# Tuning a helical minibinder against lactoylglutathione lyase

A phenylalanine on one strand of the target stood out at this site, with arginine, phenylalanine and methionine side chains from the starting binder gathered around it. The target was lactoylglutathione lyase from *Pseudomonas aeruginosa*, and the binder was a 64-residue miniprotein. All structures and binding effects were computed rather than measured, so they may be mistaken.

Target sequence: MSFNTEVQPGICMEPDAITQEYVFNHTMLRVKDPKRSLDFYSRVLGMRLLRRLDFEEGRFSLYFLAMTRGEEVPDAVDERQRYTFGRQSVLELTHNWGSESDDSQYHNGNQDPRGFGHICFSVPDLVAACERFETLGVNFVKPLDRGMKNVAFISDPDGYWVEIVQASLNGEMGRG

Starting binder sequence: MKRPPTPEEAERIHFMSRHAWDESRGLSPAGRARVRARLALVEDLEDMKAVVRLYFAIAARERA

Here is the predicted structure of the unmutated complex.
């Protein structure tokens, strides 16, 4: 018999069939300086920028990024927007214009009051990825060689935590 | 009689509305209630732009 779900108090064992077409589309992060954020997510982590939207009246911009290897991404903007909202694993960055020049900081969820923790990228070779991150000068919250095995945490330019794992290793140790 | 927004206008209204809703959490309870009440009445892009202007006016007054 195929796996359906684990049995646990709170889990709905038979969700309404209409939800089978629902998609967990994106996470949104507010960023102080989109030039730095776009550099990090594209150059360090290999994401592609699918859409940029500017709203002069509201003085903000939105950036939608995703890993798109092997996928056919539409050239036409209206089709690409439908693609962007129809797929899983989109990162949305919100830039409130002027935030790059003020001294405020966004809360990353990892100090009191705690809430949001991190996003995660799986990589095919965790050791090699972390060596590359070090060469690129990426900031580590938790290096690979300390504490919990087979997990590293890096931070993006706003201090949001990014967990780095290797899926082939997690079945041996579980995630911490 | 107002015409329905084009698909492109509807997209812009959607994101402007979501942003204004989110950012209004930084206003006083009274200011937030005013912005959110106006958001419920938006039917076109011009309505949406008016709500954005209201938001900035309230935000500036509350900062003073």
């Amino acid at each position: 018999m195929s796996f359906n779900t684990e049995v646990q108090p709170g889990i709905c064992m038979e969700p309404d069939a209409i939800t089978q077409e629902y998609v967990f589309n994106h996470t949104m992060l507010r960023v102080k300086d989109p030039k730095r954020s776009l550099d990090f997510y594209s150059r360090v982590l290999g994401m592609r920028l699918l859409r940029r939207l500017d709203f002069e009246e509201g003085r903000f911009s939105l950036y939608f990024l995703a890993m798109t290897r092997g996928e056919e991404v539409p050239d036409a903007v209206d089709e690409r927007q439908r693609y962007t909202f129809g797929r899983q694993s989109v990162l949305e960055l919100t830039h409130n214009w002027g935030s790059e020049s003020d001294d405020s900081q966004y809360h990353n969820g990892n100090q009191d009051p705690r809430g949001f923790g991190h996003i995660c990228f799986s990589v095919p070779d965790l050791v090699a990825a972390c060596e590359r991150f070090e060469t690129l000068g990426v900031n580590f919250v938790k290096p690979l060689d300390r504490g919990m095995k087979n997990v590293a945490f890096i931070s993006d330019p706003d201090g949001y935590w990014v967990e780095i794992v290797q899926a082939s290793l997690n079945g041996e140790m579980g995630r911490g | 009689m107002k015409r329905p927004p084009t698909p492109e206008e509807a997209e812009r209204i959607h994101f402007m509305s979501r942003h204004a809703w989110d950012e209004s959490r930084g206003l006083s309870p009274a200011g937030r209630a005013r912005v959110r009440a106006r958001l419920a009445l938006v039917e076109d892009l011009e309505d949406m732009k008016a709500v954005v202007r209201l938001y900035f006016a309230i935000a500036a007054r509350e900062r003073a």

That target residue, Phe55, formed a hydrophobic patch with Leu53, Leu62, Phe64 and Phe85, which held Phe15 from the binder's first helix. The binder's third helix lay along the target's Glu57, Gly58 and Arg59. Each step modified the baseline, the best design up to that point.

## 1. Trp21 to Phe

Changing binder Trp21 to Phe made predicted binding slightly stronger, and the substitution was kept. Neither ring on the first helix made lasting contact with the target, and binder Glu11 stopped resting against target Gln81. The contacts did not explain the gain.

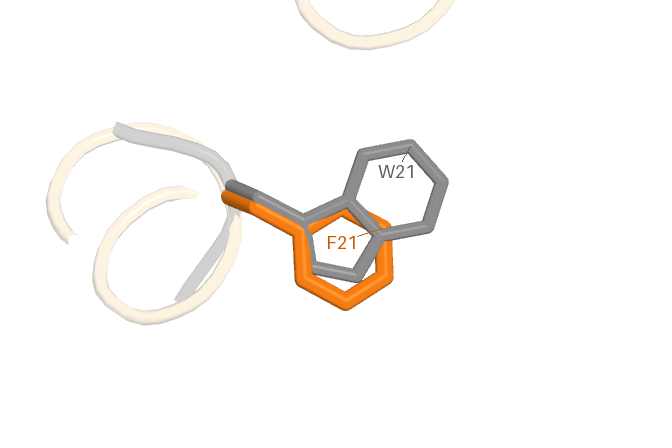
Trp21 to Phe, with the old side chain gray and the new one orange; target residues, blue in the close-ups, were too distant to draw here. Throughout, dashed lines are the polar contacts of just the one model drawn; the text counts only contacts that most of the models share.

## 2. Arg25 to Ala and Val52 to Phe

Together, Arg25 to Ala and Val52 to Phe were computed to be highly favorable, and both entered the baseline. On the third helix, Val52 had only grazed the target's Glu57 and Gly58, whereas phenylalanine lay against both and reached Phe60. Binder Lys49 lost its salt bridge to Glu57, while Glu11 regained its packing with target Gln81. Position 25 stayed off the interface, so better coverage of the loop was the likelier cause, although neither substitution was tested alone.

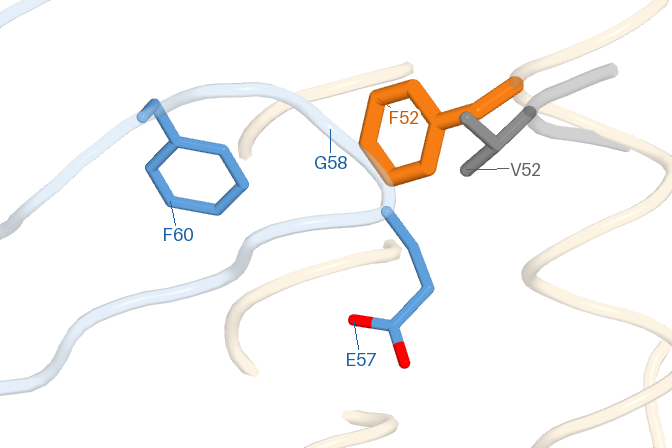
Val52 to Phe beside target Glu57, Gly58 and Phe60.

## 3. His14 to Phe and Ala30 to Glu

For His14 to Phe with Ala30 to Glu, the predicted effect was positive, and the pair was carried forward. These positions, on the binder's first and second helices, had no persistent target partner before or after, leaving the improvement unexplained.

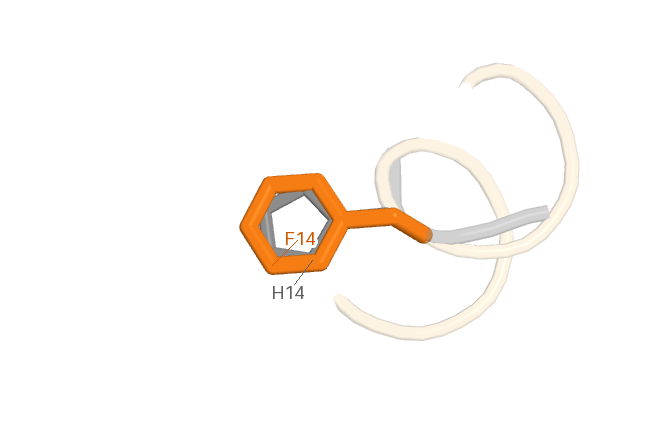
His14 to Phe, with no target residue near enough to draw.

## 4. Phe52 to Arg and Phe56 to His

With Phe52 to Arg and Phe56 to His, predicted binding was much weaker, so the baseline stood. Binder Arg52 hydrogen-bonded to the backbone of target Glu57, but lost Phe60 and brought its positive charge near target Arg59. His56 gave up the packing that Phe56 had made with Gly58 and Arg59. Repulsion and lost packing may both have contributed.

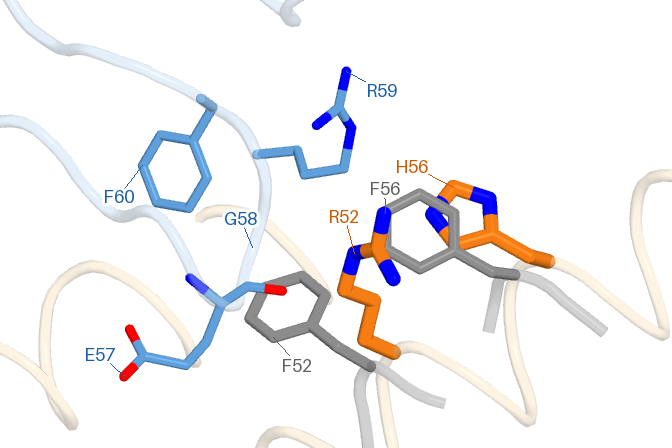
Phe52 to Arg and Phe56 to His along target Glu57, Gly58, Arg59 and Phe60.

## 5. Arg12 to Tyr and His19 to Leu

Arg12 to Tyr plus His19 to Leu had a large negative predicted effect and was discarded. In the baseline, binder Arg12 lay against target Phe55 and hydrogen-bonded to the Asp54 backbone, while His19 touched target Phe60 and hydrogen-bonded to Asn96. The variant could not be placed reliably on the target, so its contacts were unknown and neither substitution could be singled out.

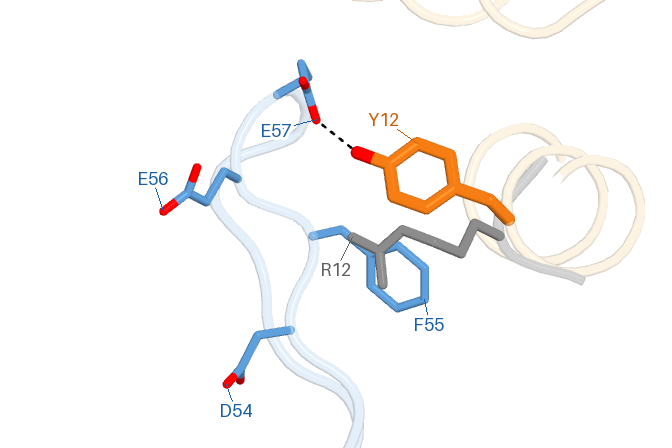
Arg12 to Tyr near target Asp54, Phe55, Glu56 and Glu57.

## 6. Phe56 to Asp

Phe56 to Asp was computed to be unfavorable and was dropped. The binder's new aspartate formed a salt bridge with target Arg59, replacing the ring's packing against Gly58 and Arg59. An exposed ion pair competes with water, which may explain why it did not make up for a broad nonpolar contact.

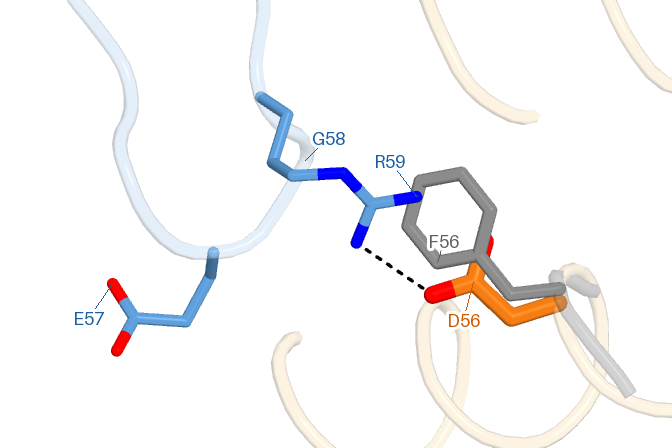
Phe56 to Asp with target Glu57, Gly58 and Arg59.

## 7. Arg12 to Val and Arg18 to Val

After Arg12 to Val and Arg18 to Val, predicted binding was weaker, and both arginines were retained. Binder Val12 still touched target Phe55 but lacked the hydrogen bond to Asp54, and Val18 could not replace the salt bridge to target Glu92. Binder Phe52 also slipped off target Glu57. The lost polar bonds were a plausible cause, as was valine's poor fit in helices.

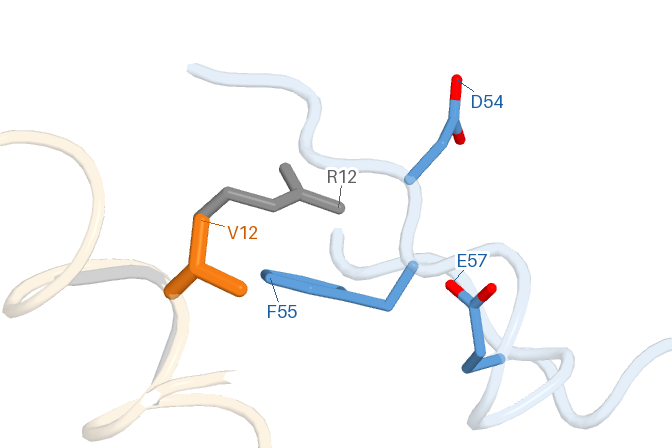
Arg12 to Val beside target Asp54, Phe55 and Glu57.

## 8. Glu23 to Tyr

The predicted effect of Glu23 to Tyr was strongly negative, and the baseline was unchanged. The binder's glutamate had formed a salt bridge with target Arg30 and a hydrogen bond with Asn96. Tyrosine hydrogen-bonded to both and leaned on Arg30, but carried no charge. Binder Asp22 picked up a salt bridge to Arg30, while Phe56 lost target Arg59. The site apparently preferred a charge at position 23 itself, or accommodated the bulky ring poorly.

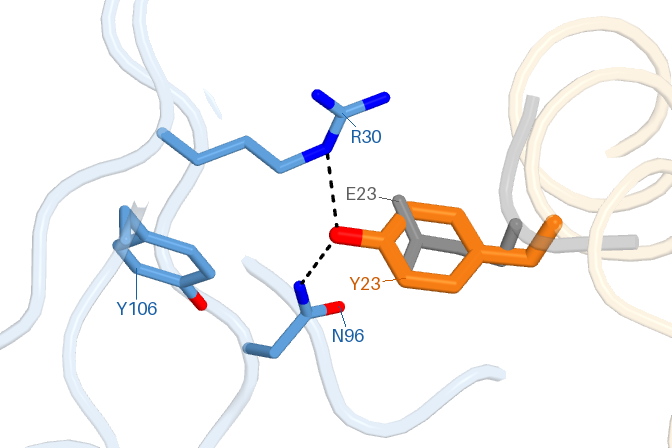
Glu23 to Tyr among target Arg30, Asn96 and Tyr106.

## 9. Phe52 to Gln and Phe56 to Lys

Combining Phe52 to Gln with Phe56 to Lys was computed to be very unfavorable, and neither was adopted. Both new side chains touched target Gly58 and hydrogen-bonded to its backbone, and binder Arg53 gained a salt bridge to target Glu57. These polar contacts seemed a poor exchange for aromatic packing that had stretched from Glu57 to Phe60.

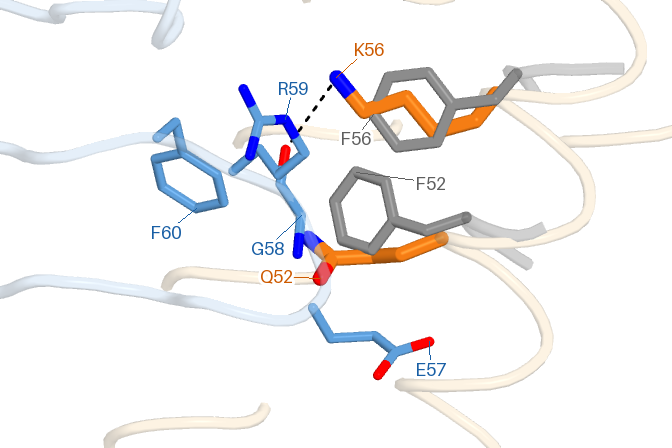
Phe52 to Gln and Phe56 to Lys with target Glu57, Gly58, Arg59 and Phe60.

## 10. Asp22 to Gln and Phe52 to His

Asp22 to Gln with Phe52 to His left predicted binding about the same, so the baseline stayed. Binder position 22 only brushed target Met28 and Arg30 in either form. His52 held target Glu57 and Gly58 but not Phe60, and binder Arg53 again paired with Glu57. Another flat ring appeared adequate at position 52, though the other changes could have masked a cost.

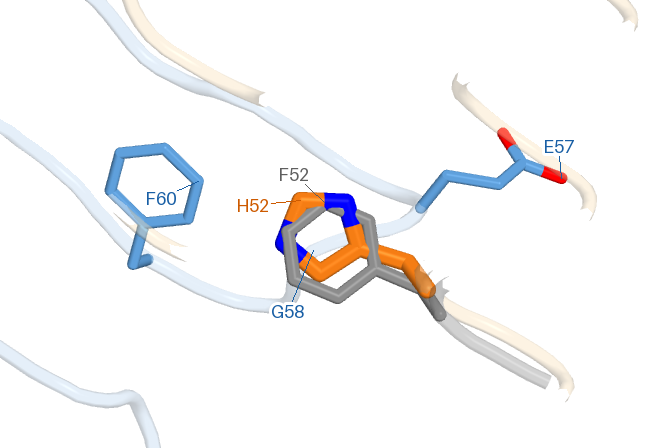
Phe52 to His beside target Glu57, Gly58 and Phe60.

## 11. Lys49 to Arg

Lys49 to Arg was computed to be roughly neutral and was not kept. Both binder side chains lay against target Glu57, and arginine added a salt bridge, perhaps too exposed to water to matter.

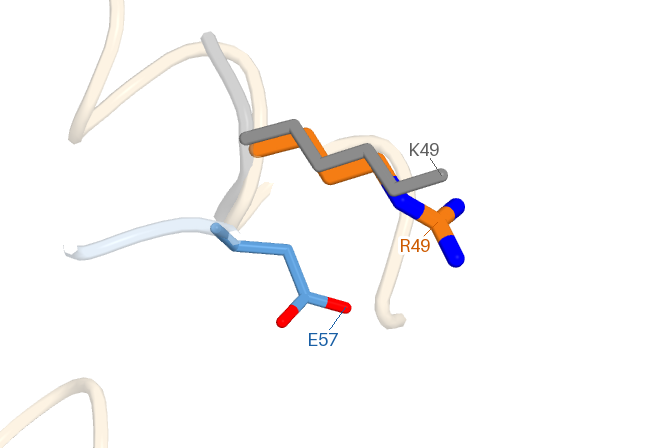
Lys49 to Arg next to target Glu57.

## 12. His19 to Val

With His19 to Val, predicted binding was far weaker, and histidine stayed. Valine still touched target Phe60 but could not hydrogen-bond to Asn96. New contacts from binder Phe14 to target Phe85, and from binder Arg18 to target His26, did not compensate. This suggested that position 19 needed polarity as well as packing, consistent with the leucine variant in step 5.

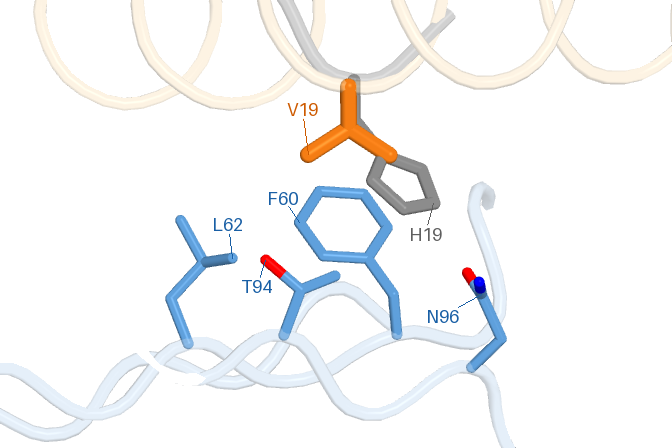
His19 to Val among target Phe60, Leu62, Thr94 and Asn96.

## 13. Arg53 to Asp

Arg53 to Asp had essentially no predicted effect and was set aside. Neither residue on the binder's third helix engaged the target consistently, which probably explained why reversing the charge was tolerated.

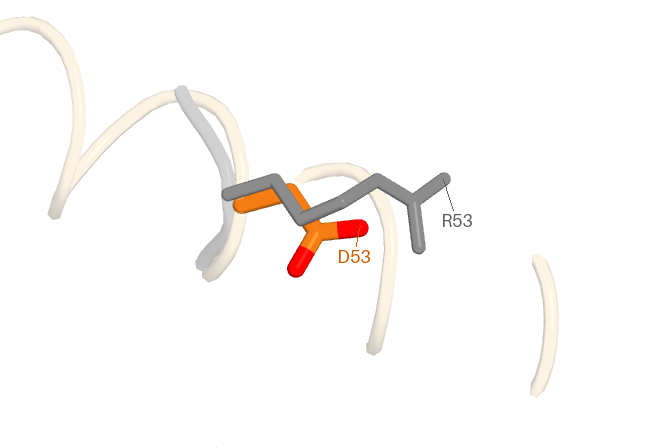
Arg53 to Asp, with no target residue within drawing distance.

## 14. Met16 to Leu

Met16 to Leu was computed to be slightly favorable and joined the baseline. The binder's leucine kept methionine's contacts with target Phe55 and Glu57 and added Phe60, which binder Phe52 no longer touched. That trade may have been why the gain was small.

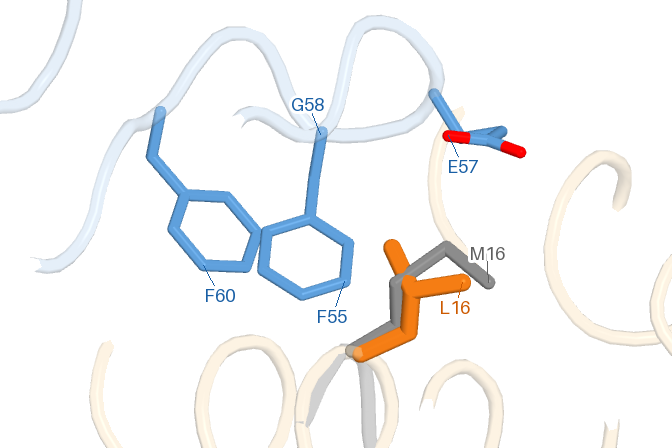
Met16 to Leu with target Phe55, Glu57, Gly58 and Phe60.

## 15. Lys49 to Arg

On the Leu16 baseline, Lys49 to Arg left predicted binding practically unchanged, and lysine remained. As in step 11, arginine added a salt bridge to target Glu57 without evident benefit.

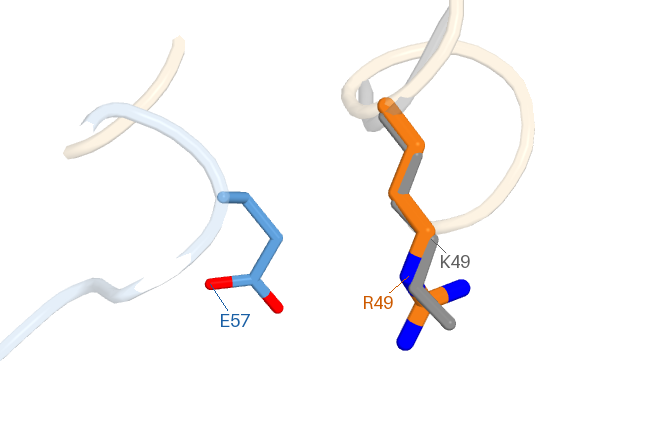
Lys49 to Arg facing target Glu57.

## 16. Phe14 to His and Leu16 to Met

For Phe14 to His with Leu16 to Met, the predicted effect was negative, and both reversions were rejected. Binder Met16 touched target Phe55 and Phe60 but not Glu57. Binder Arg12 lost a salt bridge to Glu57, while Phe52 regained Phe60. The loss exceeded the slight gain of step 14, hinting that Phe14 contributed despite having no lasting target contact.

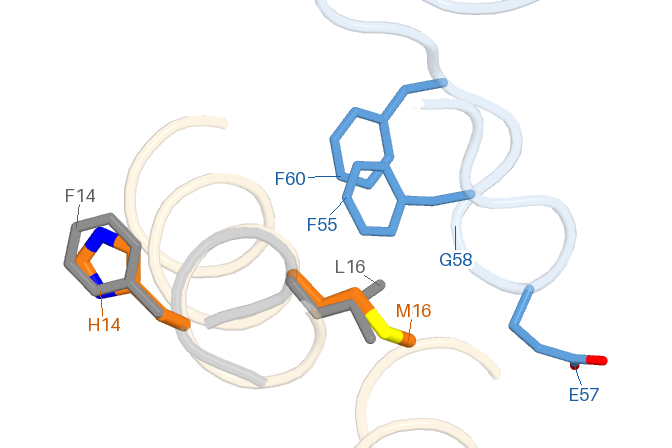
Leu16 to Met and Phe14 to His, with target Phe55, Glu57, Gly58 and Phe60.

## The resulting design

The best design came from step 14 and carried His14 to Phe, Met16 to Leu, Trp21 to Phe, Arg25 to Ala, Ala30 to Glu and Val52 to Phe. Its predicted binding was much stronger than the starting design's, and its interface was modelled with confidence.

Final binder sequence: MKRPPTPEEAERIFFLSRHAFDESAGLSPEGRARVRARLALVEDLEDMKAVFRLYFAIAARERA

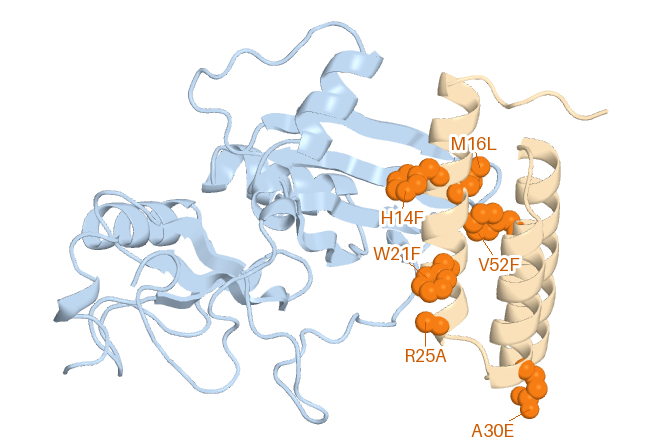
The final complex, with the target pale blue, the binder pale orange and the side chains that differed from the start as orange spheres.

## What the predictions favored

On the binder's first helix, the predictions favored a hydrophobic center with polar partners around it. Phe15, never varied, covered the patch around target Phe55, and Leu16 spanned Phe55 and Phe60. Single substitutions most strongly supported His19, which combined packing with a hydrogen bond to target Asn96, and acidic Glu23 opposite target Arg30. Arg12 and Arg18, reaching target Asp54 and Glu92, were supported only jointly, and the salt bridge from Glu11 to target Arg51 went untested.

On the third helix, they favored rings against the target's Glu57 to Arg59 stretch: phenylalanine at 56, and phenylalanine or possibly histidine at 52. The changes to avoid were trading those rings for charged or flexible polar side chains, putting aliphatic residues at 19 or tyrosine at 23, and removing Arg12 and Arg18 together. An added salt bridge from position 49 brought no predicted gain.